# Shaping a Minibinder to a Helix-Turn-Helix Protein

The binder in this study covers a surface formed by two helices and nearby loops of a helix-turn-helix protein from an unclassified Pelotomaculum. Much of this patch is nonpolar, with charged and polar side chains around it. The binder is a 71-residue miniprotein that meets it with two helices and a loop. All structures and binding effects described here are computed, and none has been tested experimentally.

Target sequence: MICPICNGEFDAIGLDEGAREAARREWIAECSQEWLEIGRELKNKRQILGIAAKKVANAIGISSSTLKKFEDGRPVRAGRIVENAYRMYLELAG

Starting binder: MDERDAASEALAAERRIFERFMRFLVELLKANRDKEELRERIKSEWGEFLEEFPEFADDWELLEEFERAAD

Co-folded model of the target and the binder:
Amino acid sequence: MICPICNGEFDAIGLDEGAREAARREWIAECSQEWLEIGRELKNKRQILGIAAKKVANAIGISSSTLKKFEDGRPVRAGRIVENAYRMYLELAG
Amino acid sequence: MDERDAASEALAAERRIFERFMRFLVELLKANRDKEELRERIKSEWGEFLEEFPEFADDWELLEEFERAAD
């Protein structure tokens, strides 16, 4: 099973019902942790470069509120596009 | 509830974000016609970006605007 947001792999084969639920919760937490790390990384990079969040949001074509959710590691629609566009924008600005 | 409609809306939202970012790059290309190094970097980075989104890489109608600006 692959997380559709982070592409992480999850395998619960051979687990009883209680263990499967616990493993599912831990896997969801790991996926959430990955997005948290990505959002914080990109926020830190833009802050080092002196770039306002609004400027990045405008370049990507999303709201400042959506960008702030992304930076906080919260799920956003089209998160893969947002991540890749954010990285590309910072590469071009650096 | 119709799952097909929800999936269609999600794809449309992804396409809108993709298109808006592409147009930002188009405007950068137009504004920097004399900056050969920057233009080549934008084109190189765009190529790598498209590898992450094969679902849009064959959409000639969508991508035509970028190709014209990059010319």
């Amino acid at each position: 099973m692959i997380c559709p947001i982070c592409n992480g792999e999850f395998d619960a084969i051979g687990l009883d019902e209680g263990a499967r639920e616990a493993a599912r919760r831990e896997w969801i937490a790991e996926c959430s942790q990955e997005w948290l790390e990505i959002g914080r990384e990109l926020k830190n990079k833009r802050q080092i470069l002196g770039i306002a969040a609004k400027k990045v949001a405008n370049a990507i074509g999303i709201s400042s509120s959506t960008l702030k959710k992304f930076e906080d590691g919260r799920p956003v629609r089209a998160g893969r596009i947002v991540e890749n566009a954010y990285r590309m924008y910072l590469e071009l600005a650096g | 509830m119709d799952e097909r409609d929800a999936a269609s809306e999600a794809l449309a939202a992804e396409r809108r974000i993709f298109e808006r970012f592409m147009r930002f790059l188009v405007e950068l290309l137009k504004a920097n016609r004399d900056k050969e190094e920057l233009r080549e970097r934008i084109k190189s980075e765009w190529g790598e970006f498209l590898e992450e989104f094969p679902e849009f890489a064959d959409d000639w109608e969508l991508l035509e605007e970028f190709e014209r600006a990059a010319d």

Substitutions always refer to the binder. Each variant is built on and compared with the current lead, the best design so far.

## 1. Arg41Leu and Phe53Tyr

Arg41, in the binder's second helix, forms a salt bridge and a backbone hydrogen bond with target Glu91 and touches Leu92. Phe53, in the following loop, rests on target Arg80, Ile81 and Asn84. Predicted binding worsens sharply with these substitutions. No reliable pose emerges. Leucine cannot make arginine's polar bonds, which may explain the loss.

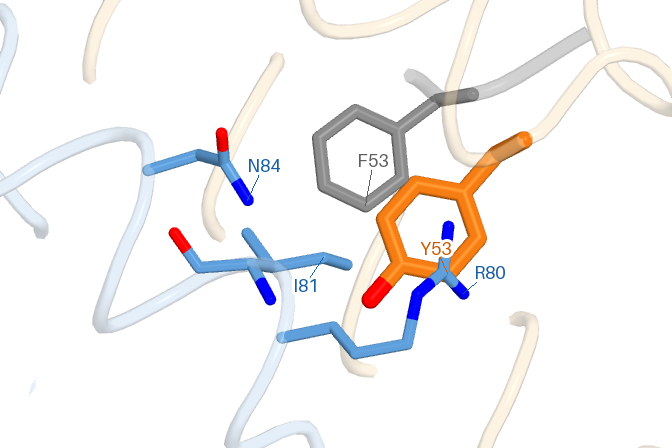
Phe53Tyr is overlaid on the earlier pose near Arg80, Ile81 and Asn84, with the old side chain gray, the new one orange and target residues blue. Here and below, any dashes link polar atoms that lie close in one sampled model; only those that persist from model to model count as bonds in the text.

## 2. Glu45Lys and Phe53Tyr

Phe53Tyr is now paired with a change at Glu45, a second-helix residue that touches target Met88 and lies near the like-charged Glu91. Modeled affinity goes up, and this variant becomes the current lead.

Lys45 forms a salt bridge with Glu91 while lying against Met88 and Leu92. Tyr53 stays on Ile81 and hydrogen-bonds to Asn84. Turning repulsion into attraction and adding a polar bond could both help, but their contributions cannot be separated.

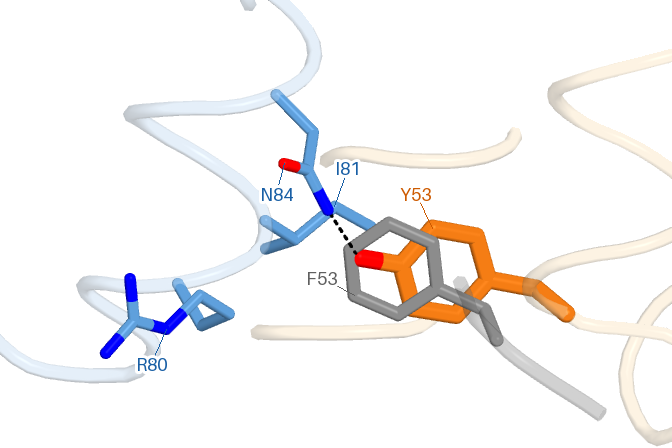
Phe53Tyr is shown with target Arg80, Ile81 and Asn84.

## 3. Ala6Lys and Glu14Leu

In the first helix, Ala6 has no lasting target contact, while Glu14 touches target Ile81. These substitutions likely make a much looser binder than the current lead. Lys6 remains unengaged, and Leu14 touches both Ala78 and Ile81. The contacts do not explain the decline.

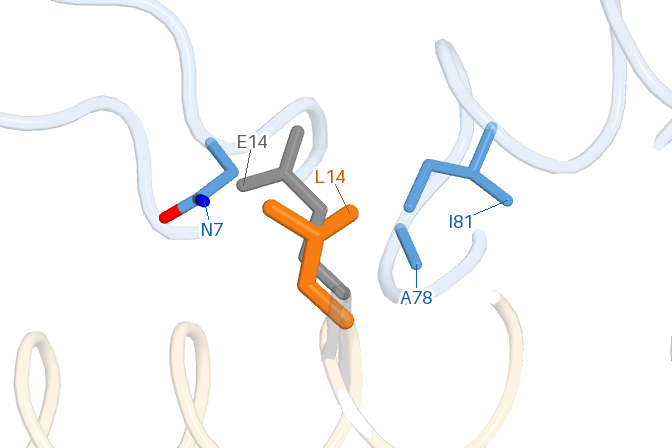
Glu14Leu appears near target Asn7, Ala78 and Ile81, with the old binder overlaid on the new pose.

## 4. Ile17Thr and Leu38Ile

Ile17, in the first helix, nestles against target Ile60, Ile62 and Ile81. Leu38, in the second, only grazes Leu92. In silico, the pair looks like a major downgrade, with no dependable pose. The smaller, more polar threonine is probably a poor match for a cluster of isoleucines, although Leu38Ile may also contribute.

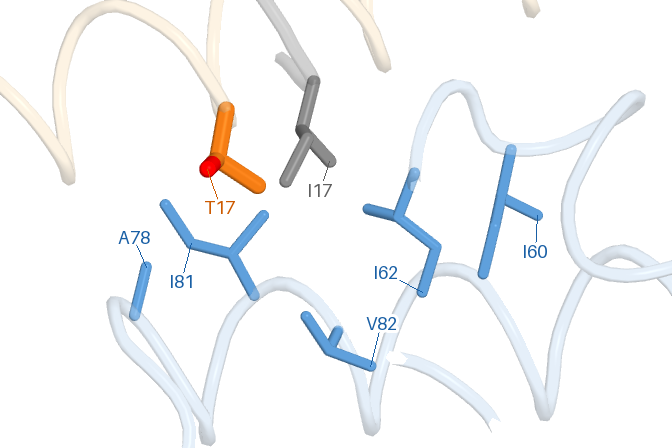
Ile17Thr is shown with target Ile60, Ile62, Ala78, Ile81 and Val82.

## 5. Phe21Ser and Lys45Asp

Phe21, in the first helix, covers target Ala85, Met88 and Tyr89, while Lys45 pairs with Glu91. Computed binding deteriorates greatly, and the complex cannot be placed with confidence. Either change could be responsible: serine removes a large nonpolar surface, and aspartate restores a negative charge near Glu91.

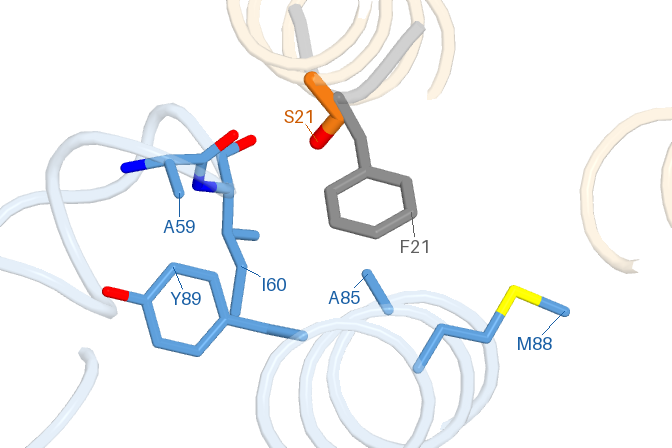
Phe21Ser is overlaid on the earlier pose beside target Ala59, Ile60, Ala85, Met88 and Tyr89.

## 6. Glu9His and Ala13Gly

Both first-helix residues meet Arg77 in a target loop, Glu9 through a salt bridge and Ala13 through its methyl group. Predicted affinity goes down. His9 only brushes Arg77, and Gly13 loses steady contact. A weaker hold on the arginine is a plausible cause, and glycine may also destabilize the helix.

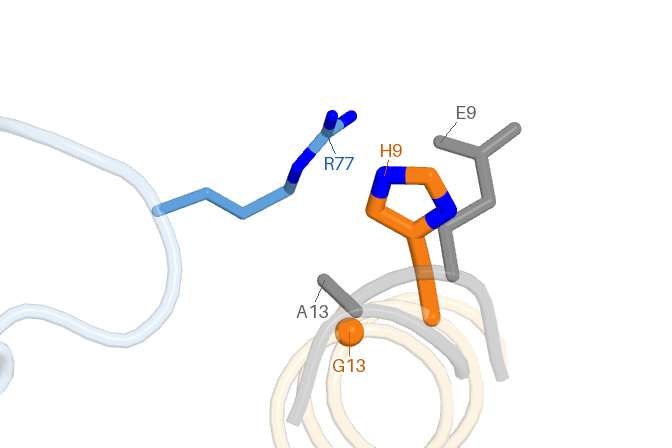
Glu9His and Ala13Gly are shown with target Arg77.

## 7. Leu28Lys and Phe49Tyr

Leu28, in the first helix, touches target Leu92. Phe49, in the second, lies across Ile81, Ala85 and Met88. The variant is expected to bind more loosely than the current lead. Lys28 makes no steady contact, and Tyr49 keeps Ile81 and Met88 but loses Ala85. Both changes add polarity against nonpolar partners, which probably weakens the packing.

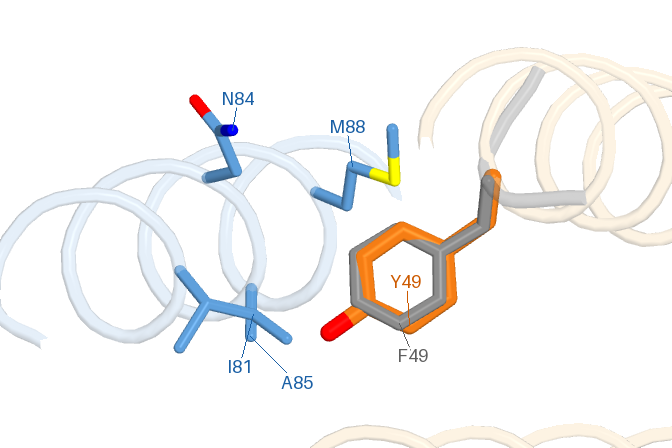
Phe49Tyr is shown with target Ile81, Asn84, Ala85 and Met88.

## 8. Phe24Tyr and Tyr53Lys

Phe24, in the first helix, rests against target Ala59 and Tyr89. Tyr53 touches Ile81 and hydrogen-bonds to Asn84. In the model, this is a substantial step backward. Tyr24 keeps the same partners, whereas Lys53 disengages. Binder Glu52 picks up a hydrogen bond to Asn84, apparently without compensating. The contacts point toward the lost ring at position 53, though a cost from Tyr24 remains possible.

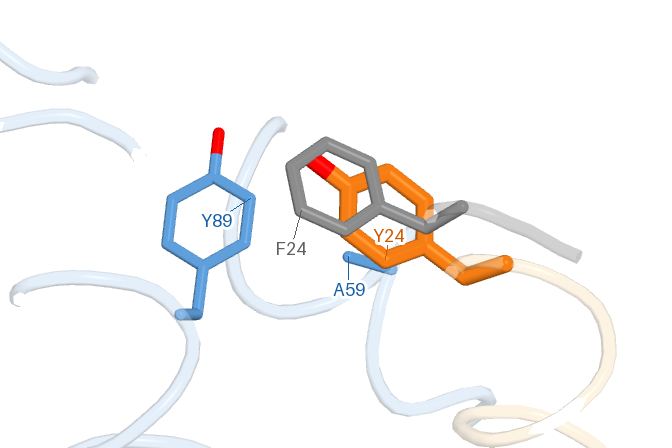
Phe24Tyr is shown with target Ala59 and Tyr89.

## 9. Glu14Lys and Ile17Leu

Glu14 touches target Ile81, and Ile17 sits against Ile60, Ile62 and Ile81. Binding is predicted to worsen markedly, and no trustworthy pose results. Lysine may be repelled by the arginines of the target's Arg77 to Arg80 stretch. Leucine, though as nonpolar as isoleucine, branches differently and may fit less well.

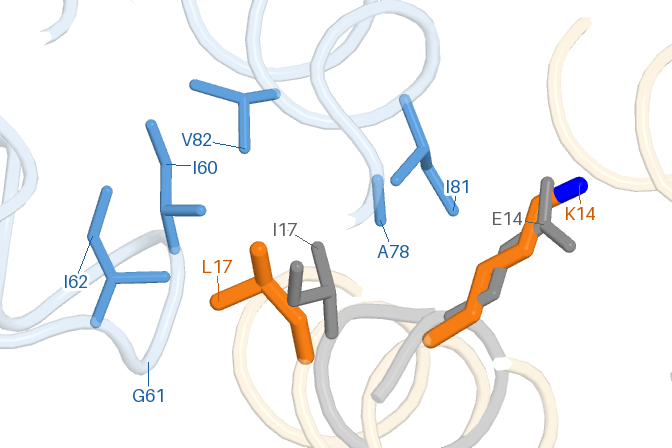
Ile17Leu and Glu14Lys are overlaid on the earlier pose near target Ile60, Gly61, Ile62, Ala78, Ile81 and Val82.

## 10. Ile42Asp and Tyr53Ser

Ile42, in the second helix, contacts target Leu92, while Tyr53 spans Ile81 and Asn84. Computed affinity falls steeply, leaving the binding geometry uncertain. Aspartate would put a charge against a leucine, and serine is probably too short to replace tyrosine's packing.

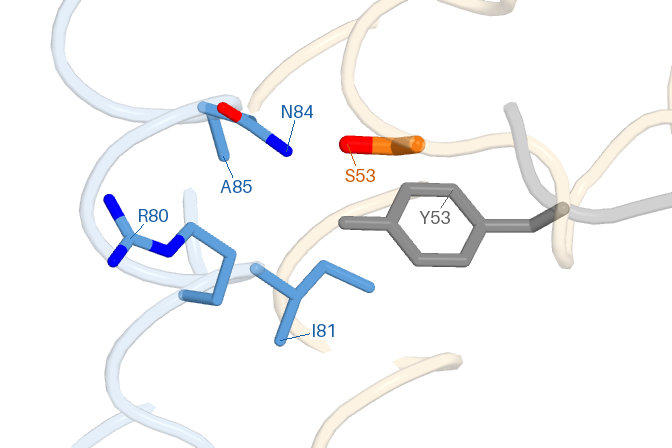
Tyr53Ser is overlaid on the earlier pose beside target Arg80, Ile81, Asn84 and Ala85.

## 11. Glu14Ser and Tyr53Asn

Glu14 and Tyr53 both touch target Ile81, and the tyrosine also bonds to Asn84. Replacing them likely yields a far looser binder. Ser14 only skims Ala78 and Ile81, while Asn53 keeps both of tyrosine's partners. Elsewhere, binder Arg20 leaves target Ile60, and binder Glu48 approaches the like-charged Glu91. The smaller side chains may bury less surface, so keeping the hydrogen bond appears insufficient.

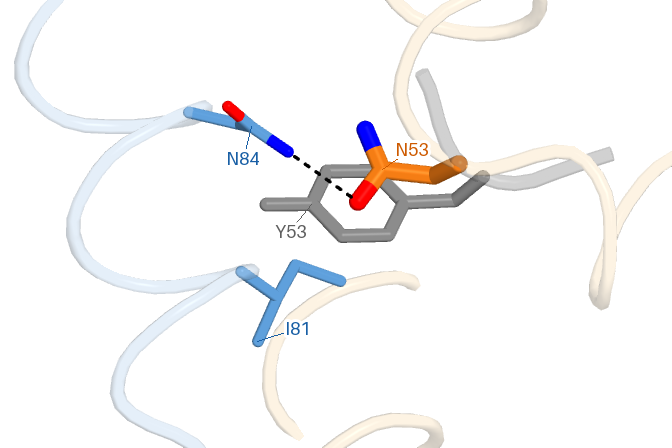
Tyr53Asn appears with target Ile81 and Asn84, with the old binder overlaid on the new pose.

## 12. Lys45Arg and Glu52Val

Lys45 lies along target Met88, Glu91 and Leu92 and forms a salt bridge with the glutamate. Glu52, in the second helix, has only glancing contact with Asn84. The calculation suggests a severe downgrade. Arg45 keeps the salt bridge and Met88 but no longer packs against Glu91 or Leu92, and Val52 remains marginal. Lysine's fit may matter along with its charge, although valine's poor helix-forming tendency could also contribute.

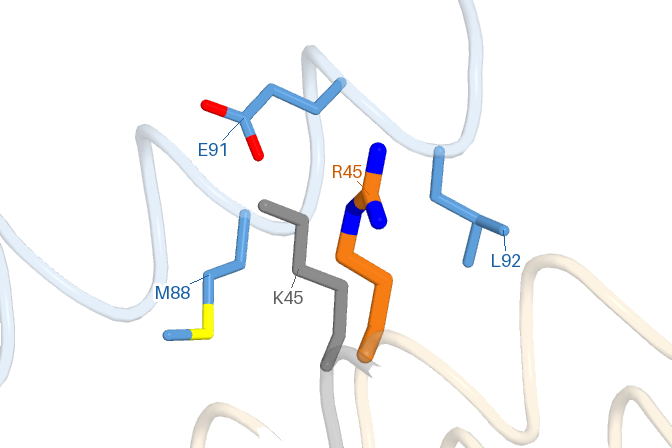
Lys45Arg is shown with target Met88, Glu91 and Leu92.

## 13. Ala10Glu and Asp34Gly

Ala10, in the first helix, just reaches target Arg77. Asp34, in the loop between the first two helices, has no steady target contact. Predicted binding improves, and this variant becomes the current lead.

Glu10 hydrogen-bonds to the backbone of target Ala78. Binder Glu14 also gains contact with Ala78, and binder Arg20 with Ala59. A carboxylate suits this arginine-bearing loop and can accept a bond from an exposed backbone amide, which may explain the gain. Gly34 stays off the target but could help the binder's loop turn.

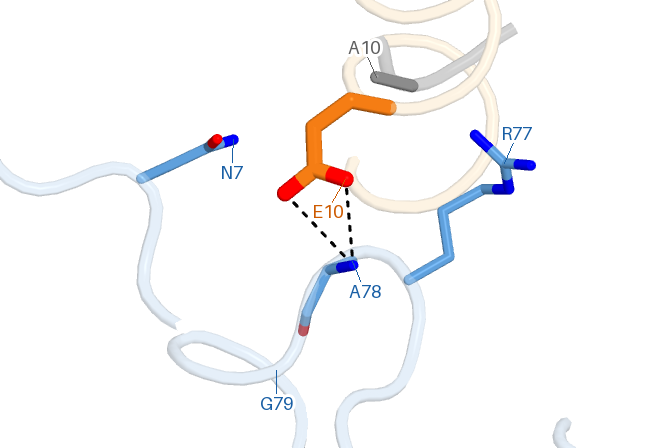
Ala10Glu is shown with target Asn7, Arg77, Ala78 and Gly79.

## 14. Phe21Tyr and Lys45Tyr

Phe21 covers target Ala85, Met88 and Tyr89, and Lys45 supplies the salt bridge to Glu91. Modeled affinity drops heavily, and no convincing pose is found. A hydroxyl at position 21 may be hard to bury, while tyrosine at 45 removes the complementary charge.

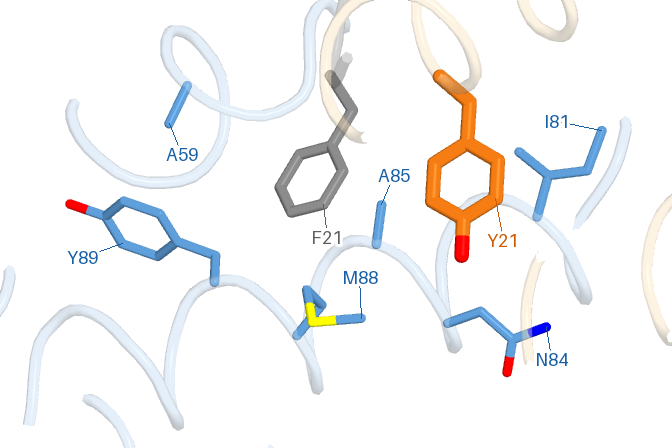
Phe21Tyr is shown with target Ala59, Ile81, Asn84, Ala85, Met88 and Tyr89.

## 15. Val26Ile and Glu37Gly

Neither Val26, in the first helix, nor Glu37, in the second, makes lasting contact with the target. The variant is expected to bind about as tightly as the current lead, which is retained. The new residues also stay clear of the target, consistent with the neutral result.

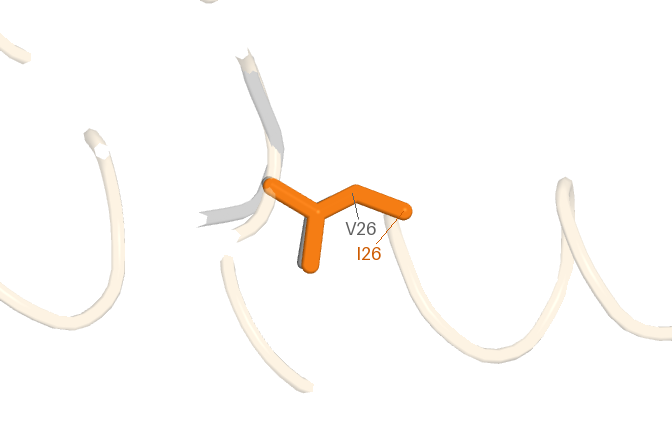
Val26Ile is shown with no target residue close enough to be drawn.

## 16. Lys45Val and Ala57Asn

Lys45 engages target Met88, Glu91 and Leu92, whereas Ala57, in a binder loop, has no steady contact. In silico, this looks like a large loss. Val45 still touches Met88 and Leu92 but gives up Glu91, and Asn57 remains unengaged. Binder Ile17, Arg20 and Ile42 also lose target contacts. The missing salt bridge is a likely contributor.

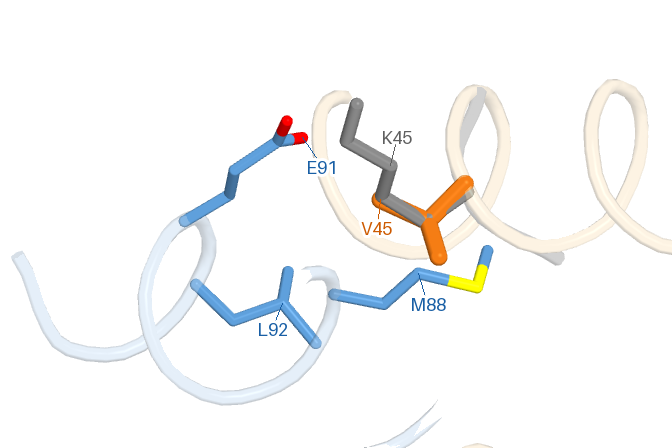
Lys45Val is shown with target Met88, Glu91 and Leu92.

## The resulting design

Variant 13 is the best overall, carrying Ala10Glu, Asp34Gly, Glu45Lys and Phe53Tyr. Its interface is modeled with confidence, and it is predicted to bind far better than the starting design.

Final binder: MDERDAASEELAAERRIFERFMRFLVELLKANRGKEELRERIKSKWGEFLEEYPEFADDWELLEEFERAAD

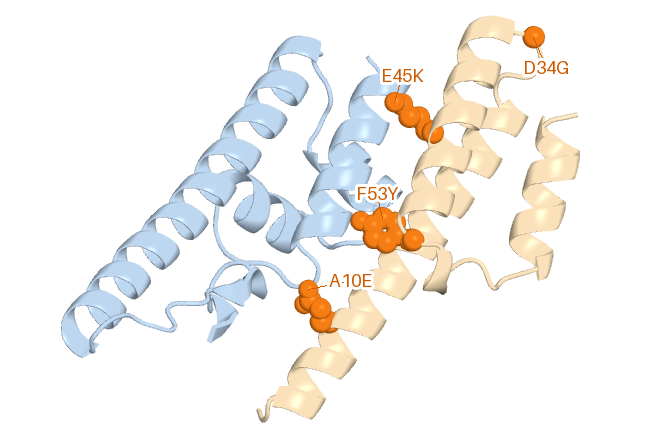
The whole final complex shows the target in pale blue, the binder in pale orange and the side chains that differ from the start as orange spheres.

## What this target wants from a binder

Because every variant changes a pair of residues, preferences at single positions are inferences. The predictions favor a nonpolar center: binder Ile17 against the target's isoleucines, Phe21 and Phe49 on Ala85 and Met88, Phe24 on Ala59 and Tyr89, and Leu28 and Ile42 on Leu92.

Around that center, they favor acidic binder residues at 9 and 10 facing the target's Arg77 and Ala78, with Ala13 and Glu14 retained beside them. Lysine at 45 combines packing with a salt bridge to target Glu91, and tyrosine at 53 combines a ring against Ile81 with a hydrogen bond to Asn84.

The predictions argue against shrinking the central side chains or making them more polar, placing negative charge near target Glu91, and giving up the ring at binder position 53. Even conservative replacements at the interface, such as leucine at 17 or arginine at 45, deserve caution, since both occur in variants predicted to bind much more weakly.